A site built mostly from loops, with exposed aromatic rings lying among charged and amide side chains, poses a problem of mixed chemistry: a binder has to cover nonpolar surface while providing partners for the polar groups it takes out of water. Nuclear receptor 2C2-associated protein presents such a site, and it is the target for this ranked series of variants of a 64-residue minibinder. All structures and binding outcomes described here are computed, not measured.

Target sequence: MTQSLVCPDTVSRVSSVLNRNSRQFGKKHLFDQDEETCWNSDQGPSQWVSLEFPQCVQITQLQVQFQGGFSSRHSCLEGSRGGEALSKIVDFYPEDTNALQTFSIPTMEVDRLKLTFEDTTDFFGRVVIYHLRVLGEKAG

Starting binder sequence: PSRKDVEEVKENLEWLVVNIKILGYDVEVFKEHIARKFLEAGSFRDFKQYVDNQVNFAKGNLAN

Here is the predicted structure of the unmutated complex.
Amino acid sequence: MTQSLVCPDTVSRVSSVLNRNSRQFGKKHLFDQDEETCWNSDQGPSQWVSLEFPQCVQITQLQVQFQGGFSSRHSCLEGSRGGEALSKIVDFYPEDTNALQTFSIPTMEVDRLKLTFEDTTDFFGRVVIYHLRVLGEKAG
Amino acid sequence: PSRKDVEEVKENLEWLVVNIKILGYDVEVFKEHIARKFLEAGSFRDFKQYVDNQVNFAKGNLAN
Repeated sequence: MTQSLVCPDTVSRVSSVLNRNSRQFGKKHLFDQDEETCWNSDQGPSQWVSLEFPQCVQITQLQVQFQGGFSSRHSCLEGSRGGEALSKIVDFYPEDTNALQTFSIPTMEVDRLKLTFEDTTDFFGRVVIYHLRVLGEKAG
Repeated sequence: PSRKDVEEVKENLEWLVVNIKILGYDVEVFKEHIARKFLEAGSFRDFKQYVDNQVNFAKGNLAN
């Protein structure tokens, strides 16, 4: 059964946070399921989110909801397991809208993921994300 | 959209133009970018969110 794979023990990191104000704009807002809060990056040529799961998971789907005007038109998903270097899983191409967008991922067992957001639609290279959902099955 | 919301967006855009120049960015390129975002926005609410976010960015950079 496909389910959300991010849990309290998942370690998350982001490339930057607007004004270094983690309480208002920080990474926790990617996963809190609050429709009013979001991660706001700061400026830069690309932005990223990394996840470290406590155990291996099998990913099958990503869901991302940007704020329109602060999207990525070309995104890359990388993953690894067992301490290996990250390797590319897939490129995906979101639209610049406020809609929750779903991307099918080749089934892959990983304990670490990195999403890199390139070709951003913002003048300053910022991304703003209300929700990031990593879906699949826990390794069993 | 309310007249108050429209006036707020107008004031924020005027503020942005002045302050983006202070931060050293090309104002005319920025204005073109804003105009494109206005045309691409799916609603006034979406455009207002975009403008509010850019104000938050500029305020933070002016404070640094």

In the starting model, binder helices 2 and 3 form most of the interface. Binder Ile20, Tyr25, Val29, Phe30 and His33 gather around target Phe123 and Phe124, while helix 3 runs past target Gln67, Phe70, Arg126 and Leu18. Each round makes one or two substitutions in the best design so far, called the reference, which is initially the starting binder.

Round 1 changes binder Phe30 to Leu and Gln49 to Ile. Phe30, in helix 2, rests against target Phe123 and Phe124; Gln49, in helix 3, contacts target Gln67 and hydrogen-bonds to Tyr130. Judged against the reference, the pair confers diminished predicted binding and is dropped. The variant cannot be placed reliably on the target. Loss of aromatic packing or of the hydrogen bond could be responsible.

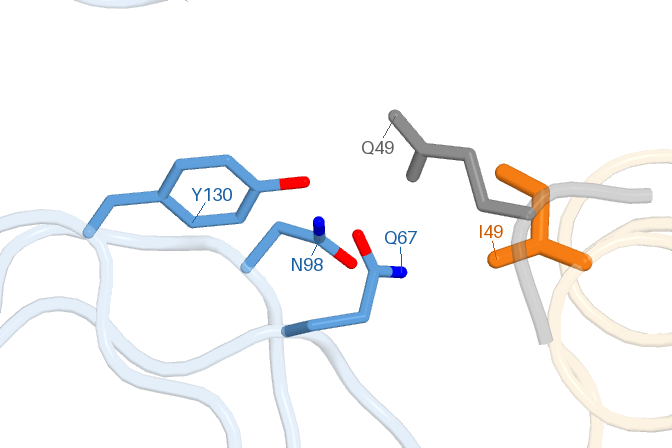
Binder Gln49 to Ile, with the old side chain in gray, the new one in orange, and target Gln67, Asn98 and Tyr130 in blue. Throughout, dashed lines are the polar contacts of just the one model drawn; the text follows the consensus of the predictions, so the two can differ.

Round 2 changes binder His33 to Val and Gly60 to Asn. His33, in helix 2, lies against target Asp122 and Phe123 and hydrogen-bonds to the Phe123 backbone, whereas Gly60, in helix 3, only grazes target Asn19. Predicted binding worsens greatly, and neither substitution is kept. No dependable complex emerges. Valine cannot replace the imidazole's hydrogen bond, a plausible cause, although Asn60 may contribute.

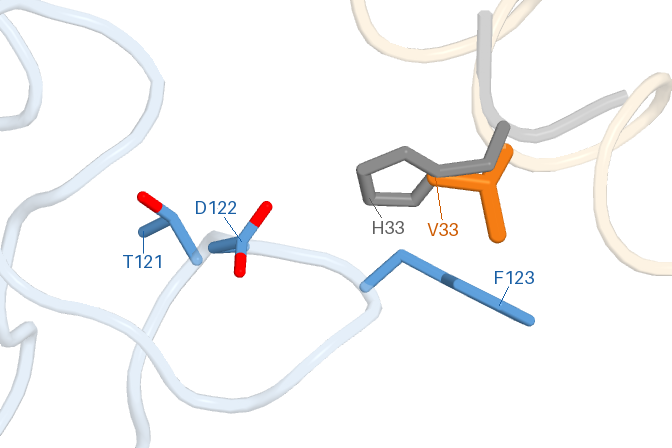
Binder His33 to Val, beside target Thr121, Asp122 and Phe123.

Round 3 changes binder Ile20 to Trp and Val29 to Ala. Ile20 reaches from helix 1 to target Phe124, and Val29 from helix 2 to target Phe123. With both installed, the design is expected to prove an inferior binder, so the reference stands. Its position on the target is uncertain. The indole may be too bulky, but this round does not separate the two substitutions.

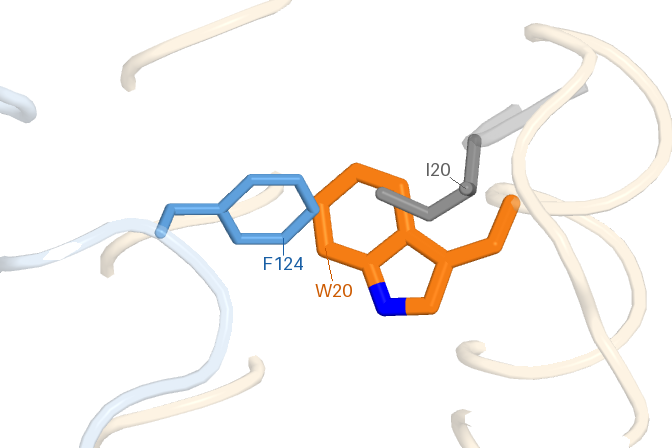
Binder Ile20 to Trp, beside target Phe124.

Round 4 changes binder Asn56 to Ile in helix 3, where the asparagine makes only glancing contact with target Leu18 and Asn19. The computed effect is a much tighter hold on the target, and the variant becomes the reference. Ile56 packs against target Phe25, while binder Ile20 loses contact with target Phe124. The gain probably comes from exchanging an underused amide for a hydrocarbon that covers additional aromatic surface.

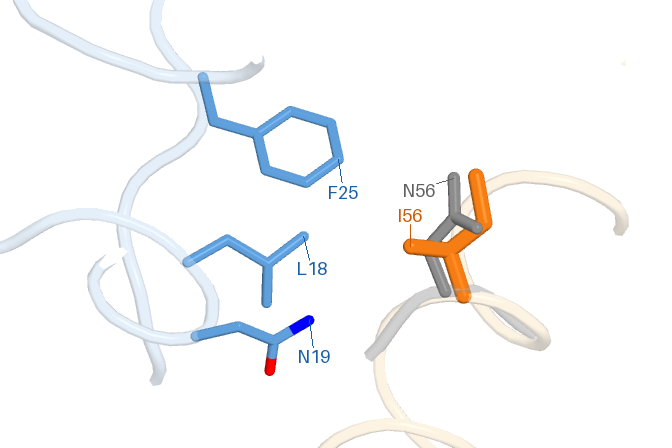
Binder Asn56 to Ile, with target Leu18, Asn19 and Phe25.

Round 5 changes binder Phe30 to Tyr, adding a hydroxyl to the ring that meets target Phe123 and Phe124. Placed in the reference, the substitution seems favorable to modelled binding, and it is carried forward with Ile56. Tyr30 keeps the same partners; binder Ile20 regains target Phe124, and binder Gln54 loses its packing against target Phe70. No hydrogen bond appears for the hydroxyl, so the contacts do not clearly explain the gain.

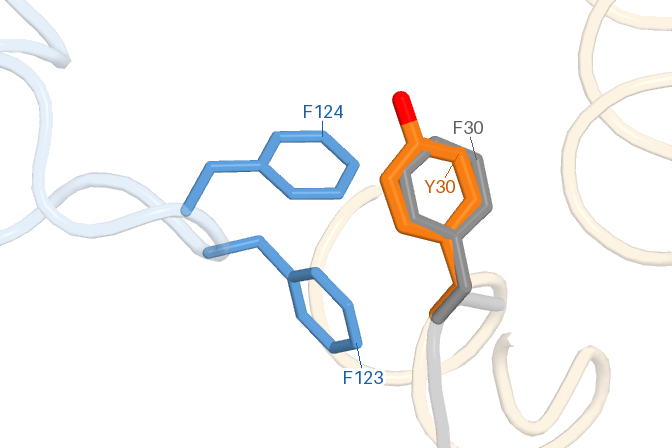
Binder Phe30 to Tyr, with target Phe123 and Phe124.

Round 6 changes binder Tyr50 to Gln in helix 3. In the reference, the tyrosine covers target Gly69 and Phe70 and hydrogen-bonds to Asp122. The target is predicted to find this variant a far looser partner, and Tyr50 stays. The new contacts cannot be assigned with confidence. A flexible amide is probably a poor replacement for a flat ring lying over the exposed backbone of a glycine.

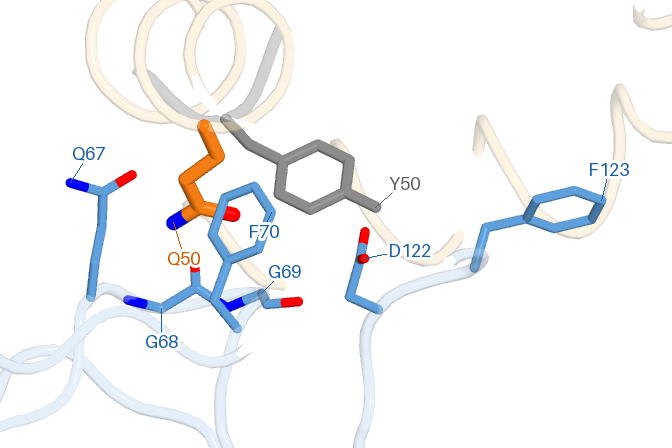
Binder Tyr50 to Gln, laid onto the earlier design's pose, with target Gly69, Phe70, Asp122 and neighboring residues.

Round 7 changes binder Phe57 to Ile. This helix 3 ring sits among target Leu18, Gln43, Phe124 and Arg126. Relative to the reference, the substitution confers greatly diminished binding in the prediction and is discarded. The binding geometry is unresolved, but hydrophobicity alone appears insufficient: a shorter, branched side chain presumably cannot span these residues as the ring does.

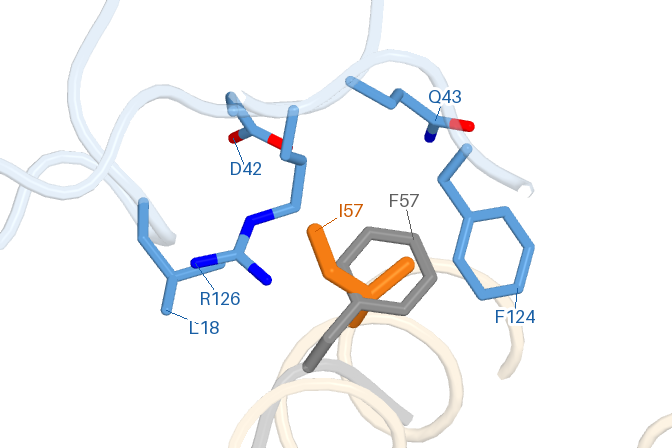
Binder Phe57 to Ile, among target Leu18, Gln43, Phe124 and Arg126.

Round 8 changes binder Gln54 to Trp in helix 3, where the glutamine hydrogen-bonds to target Asp122 and touches Phe124. Computed binding worsens sharply, leaving the reference as it was. The model offers no trustworthy arrangement of the two proteins. The indole likely crowds this central position and fails to reproduce the amide's bond to the carboxylate.

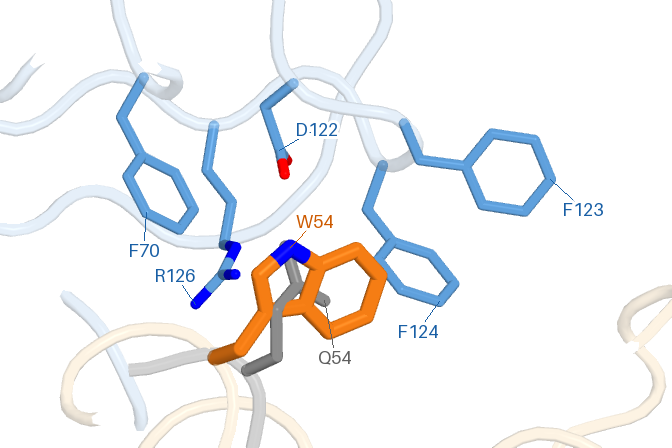
Binder Gln54 to Trp, near target Phe70, Asp122 and Phe124.

Round 9 changes binder Asn53 to Glu. Asn53, also in helix 3, hydrogen-bonds to target Asn40 and Arg126 and leans on Phe70. With glutamate installed, the design is predicted to be a far inferior binder, and Asn53 is retained. No reliable contacts are available. Although a salt bridge to target Arg126 might look attractive, glutamate is longer, lacks a side-chain donor and is costly to desolvate, any of which could outweigh that attraction.

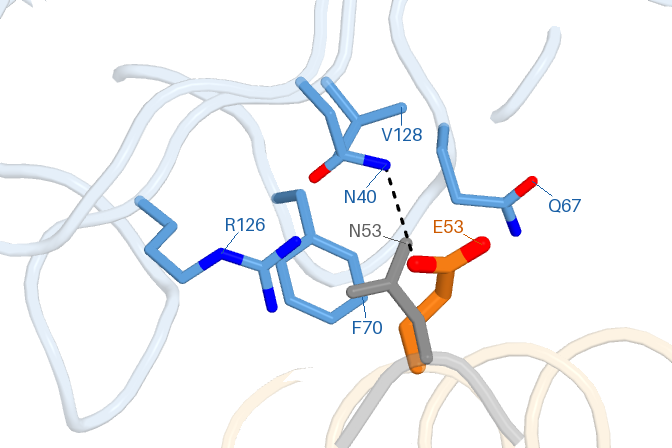
Binder Asn53 to Glu, near target Asn40, Phe70 and Arg126.

Round 10 changes binder Phe57 to Gln, replacing the ring that contacts target Leu18, Gln43, Phe124 and Arg126. The modelled hold on the target is much looser, and the substitution is dropped. The variant has no well-defined placement. Since both isoleucine and glutamine fare badly here, the aromatic ring itself probably matters.

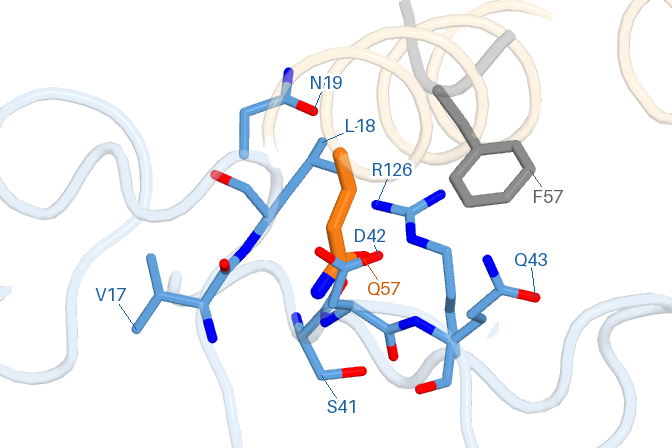
Binder Phe57 to Gln, laid onto the earlier design's pose, with target Leu18, Gln43, Arg126 and neighboring residues.

Round 11 changes binder Gln54 to Ser, shortening the side chain that reaches target Asp122 and Phe124. In the reference, this substitution appears strongly unfavorable to predicted binding, so Gln54 remains. The resulting complex is too uncertain to interpret. Serine is polar but probably too short to make the same contacts, suggesting that avoiding bulk is not enough here.

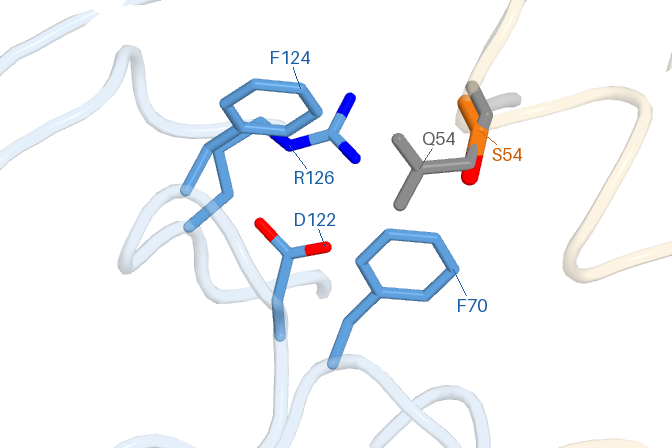
Binder Gln54 to Ser, with target Phe70, Asp122, Phe124 and Arg126.

Round 12 changes binder Gln49 to Val and Gln54 to Leu. The former glutamine touches target Gln67 and hydrogen-bonds to Tyr130; the latter touches target Phe124 and hydrogen-bonds to Asp122. If both substitutions are made, the target is expected to find the binder a much looser partner, and neither is kept. Val49 still meets target Gln67, Leu54 packs against target Phe70 and Phe124, and binder Lys37 gains packing against target Thr121, but the glutamines' hydrogen bonds are gone. Packing apparently cannot compensate for them, although the loss cannot be assigned to either position alone.

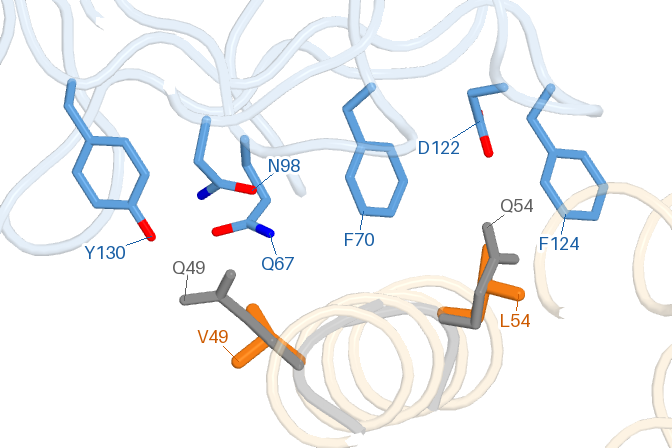
Binder Gln49 to Val and Gln54 to Leu, with target Gln67, Phe70, Asp122, Phe124 and Tyr130.

Round 13 changes binder Phe57 to Tyr, again at the position bounded by target Leu18, Gln43, Phe124 and Arg126. Compared with the reference, it confers essentially no change in predicted binding, and Phe57 stays. Tyr57 preserves the packing and hydrogen-bonds to target Gln43, while binder Asn61 loses its own bond to that residue. The exchange may be roughly even, and the result supports a need for a ring here.

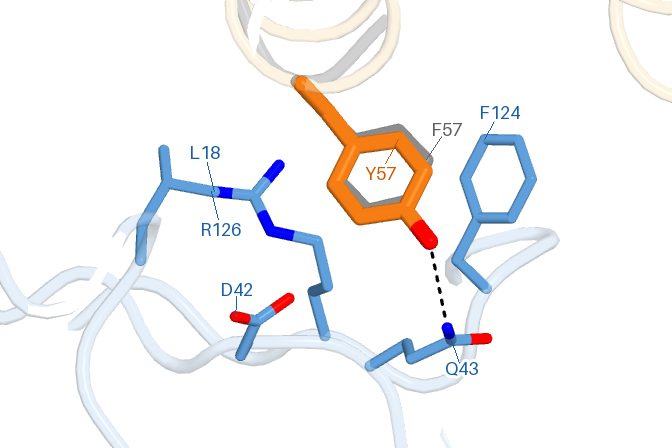
Binder Phe57 to Tyr, among target Leu18, Gln43, Phe124 and Arg126.

Round 14 changes binder His33 to Lys. The histidine contacts target Asp122 and Phe123 and hydrogen-bonds to the latter's backbone. Modelled binding worsens markedly, and the reference is unchanged. No credible bound structure results. A positive charge near target Asp122 seems not to suffice; as the valine variant also suggests, the site may prefer a compact ring that both packs and hydrogen-bonds.

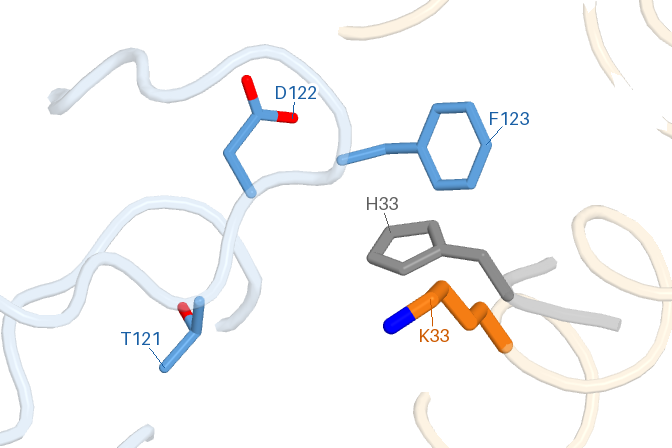
Binder His33 to Lys, beside target Thr121, Asp122 and Phe123.

Round 15 changes binder Ile20 to Phe at its contact with target Phe124. With this ring installed, the design is computed to be a far inferior binder, so Ile20 is kept. Phe20 still touches target Phe124, and binder Gln54 regains target Phe70. However, binder Tyr25 loses its hydrogen bond to target Gln43 and its packing against Phe123, and binder Tyr50 loses its bond to target Asp122. Extra bulk probably shifts the surrounding interface, which would also fit the earlier tryptophan variant.

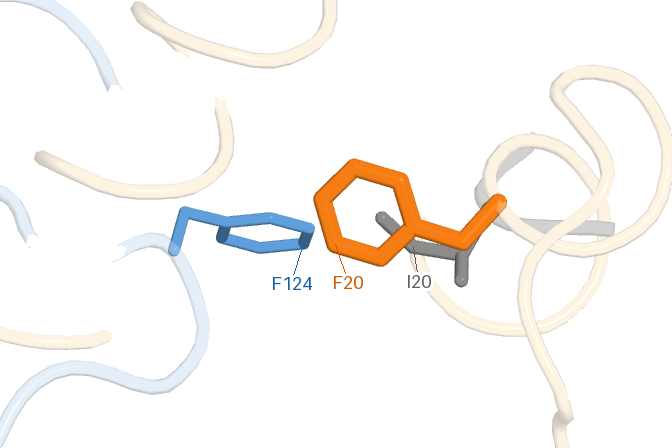
Binder Ile20 to Phe, beside target Phe124.

Round 16 changes binder Val29 to Tyr, enlarging a side chain that rests on target Phe123. The predicted hold on the target is far looser, and the substitution is not adopted. Tyr29 maintains that contact, while binder Asn61 loses its hydrogen bond to target Gln43. These contacts do little to explain so large an effect, though the ring may fit poorly.

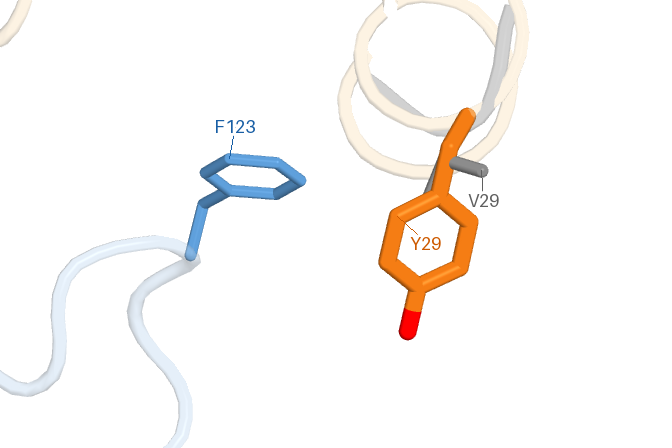
Binder Val29 to Tyr, beside target Phe123.

Round 17 changes binder Val29 to Ala and Asn64 to Gln. Val29 contacts target Phe123, whereas Asn64, at the C terminus, has no persistent partner on the target. Placed in the reference, the pair seems favorable to computed binding, and both are carried forward. Ala29 still reaches target Phe123, and Gln64 brushes target Asn19. Alanine may allow a closer fit or stabilize helix 2, but neither substitution is tested alone. Its presence here does suggest that Trp20 is the liability in round 3, although the references differ.

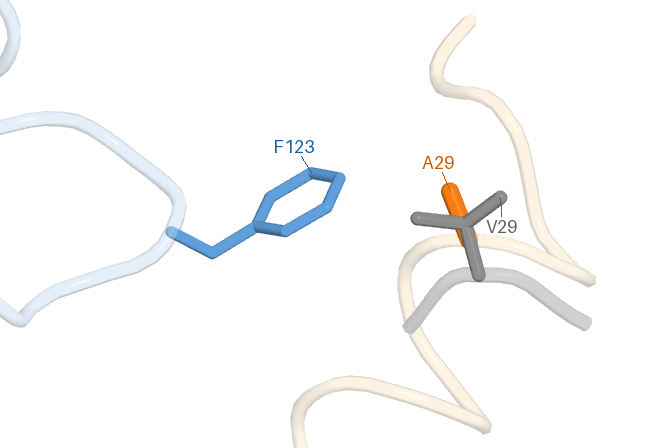
Binder Val29 to Ala, beside target Phe123.

The best design overall is the round 17 variant, combining Val29 to Ala, Phe30 to Tyr, Asn56 to Ile and Asn64 to Gln. Its predicted binding is far better than that of the starting binder, and its interface is modelled with confidence.

Final binder sequence: PSRKDVEEVKENLEWLVVNIKILGYDVEAYKEHIARKFLEAGSFRDFKQYVDNQVIFAKGNLAQ

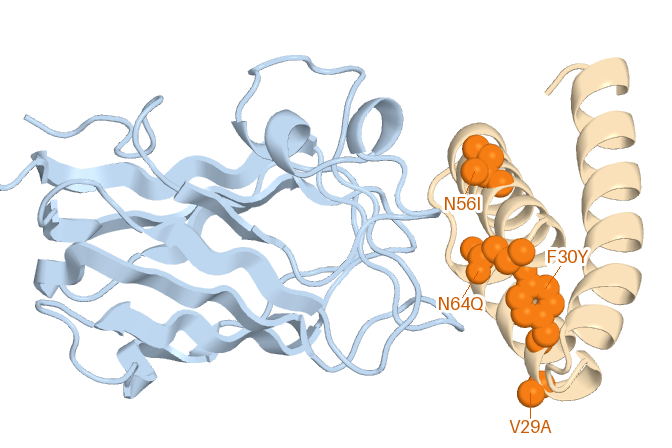
The whole final complex, with the target in pale blue, the binder in pale orange, and side chains that differ from the start as orange spheres.

The predictions favor a binder whose helix 3 combines broad packing with well-matched neutral amides. It carries Tyr50 over target Gly69 and Phe70, a hydrophobic Ile56 against target Phe25, and Phe or Tyr at position 57 among target Leu18, Gln43, Phe124 and Arg126. Binder Asn53 hydrogen-bonds to target Asn40 and Arg126, and binder Gln54 to target Asp122. Binder Gln49 bonds to target Tyr130, although its importance rests on paired substitutions only. Around target Phe123 and Phe124, the favored binder residues are Ile20, a small side chain at 29, Tyr30 and a backbone-bonding His33. The predictions argue against aromatic bulk at binder positions 20, 29 and 54, against removing the rings at 33, 50 and 57, against glutamate at 53, and against trading the interface glutamines for shorter or purely nonpolar side chains.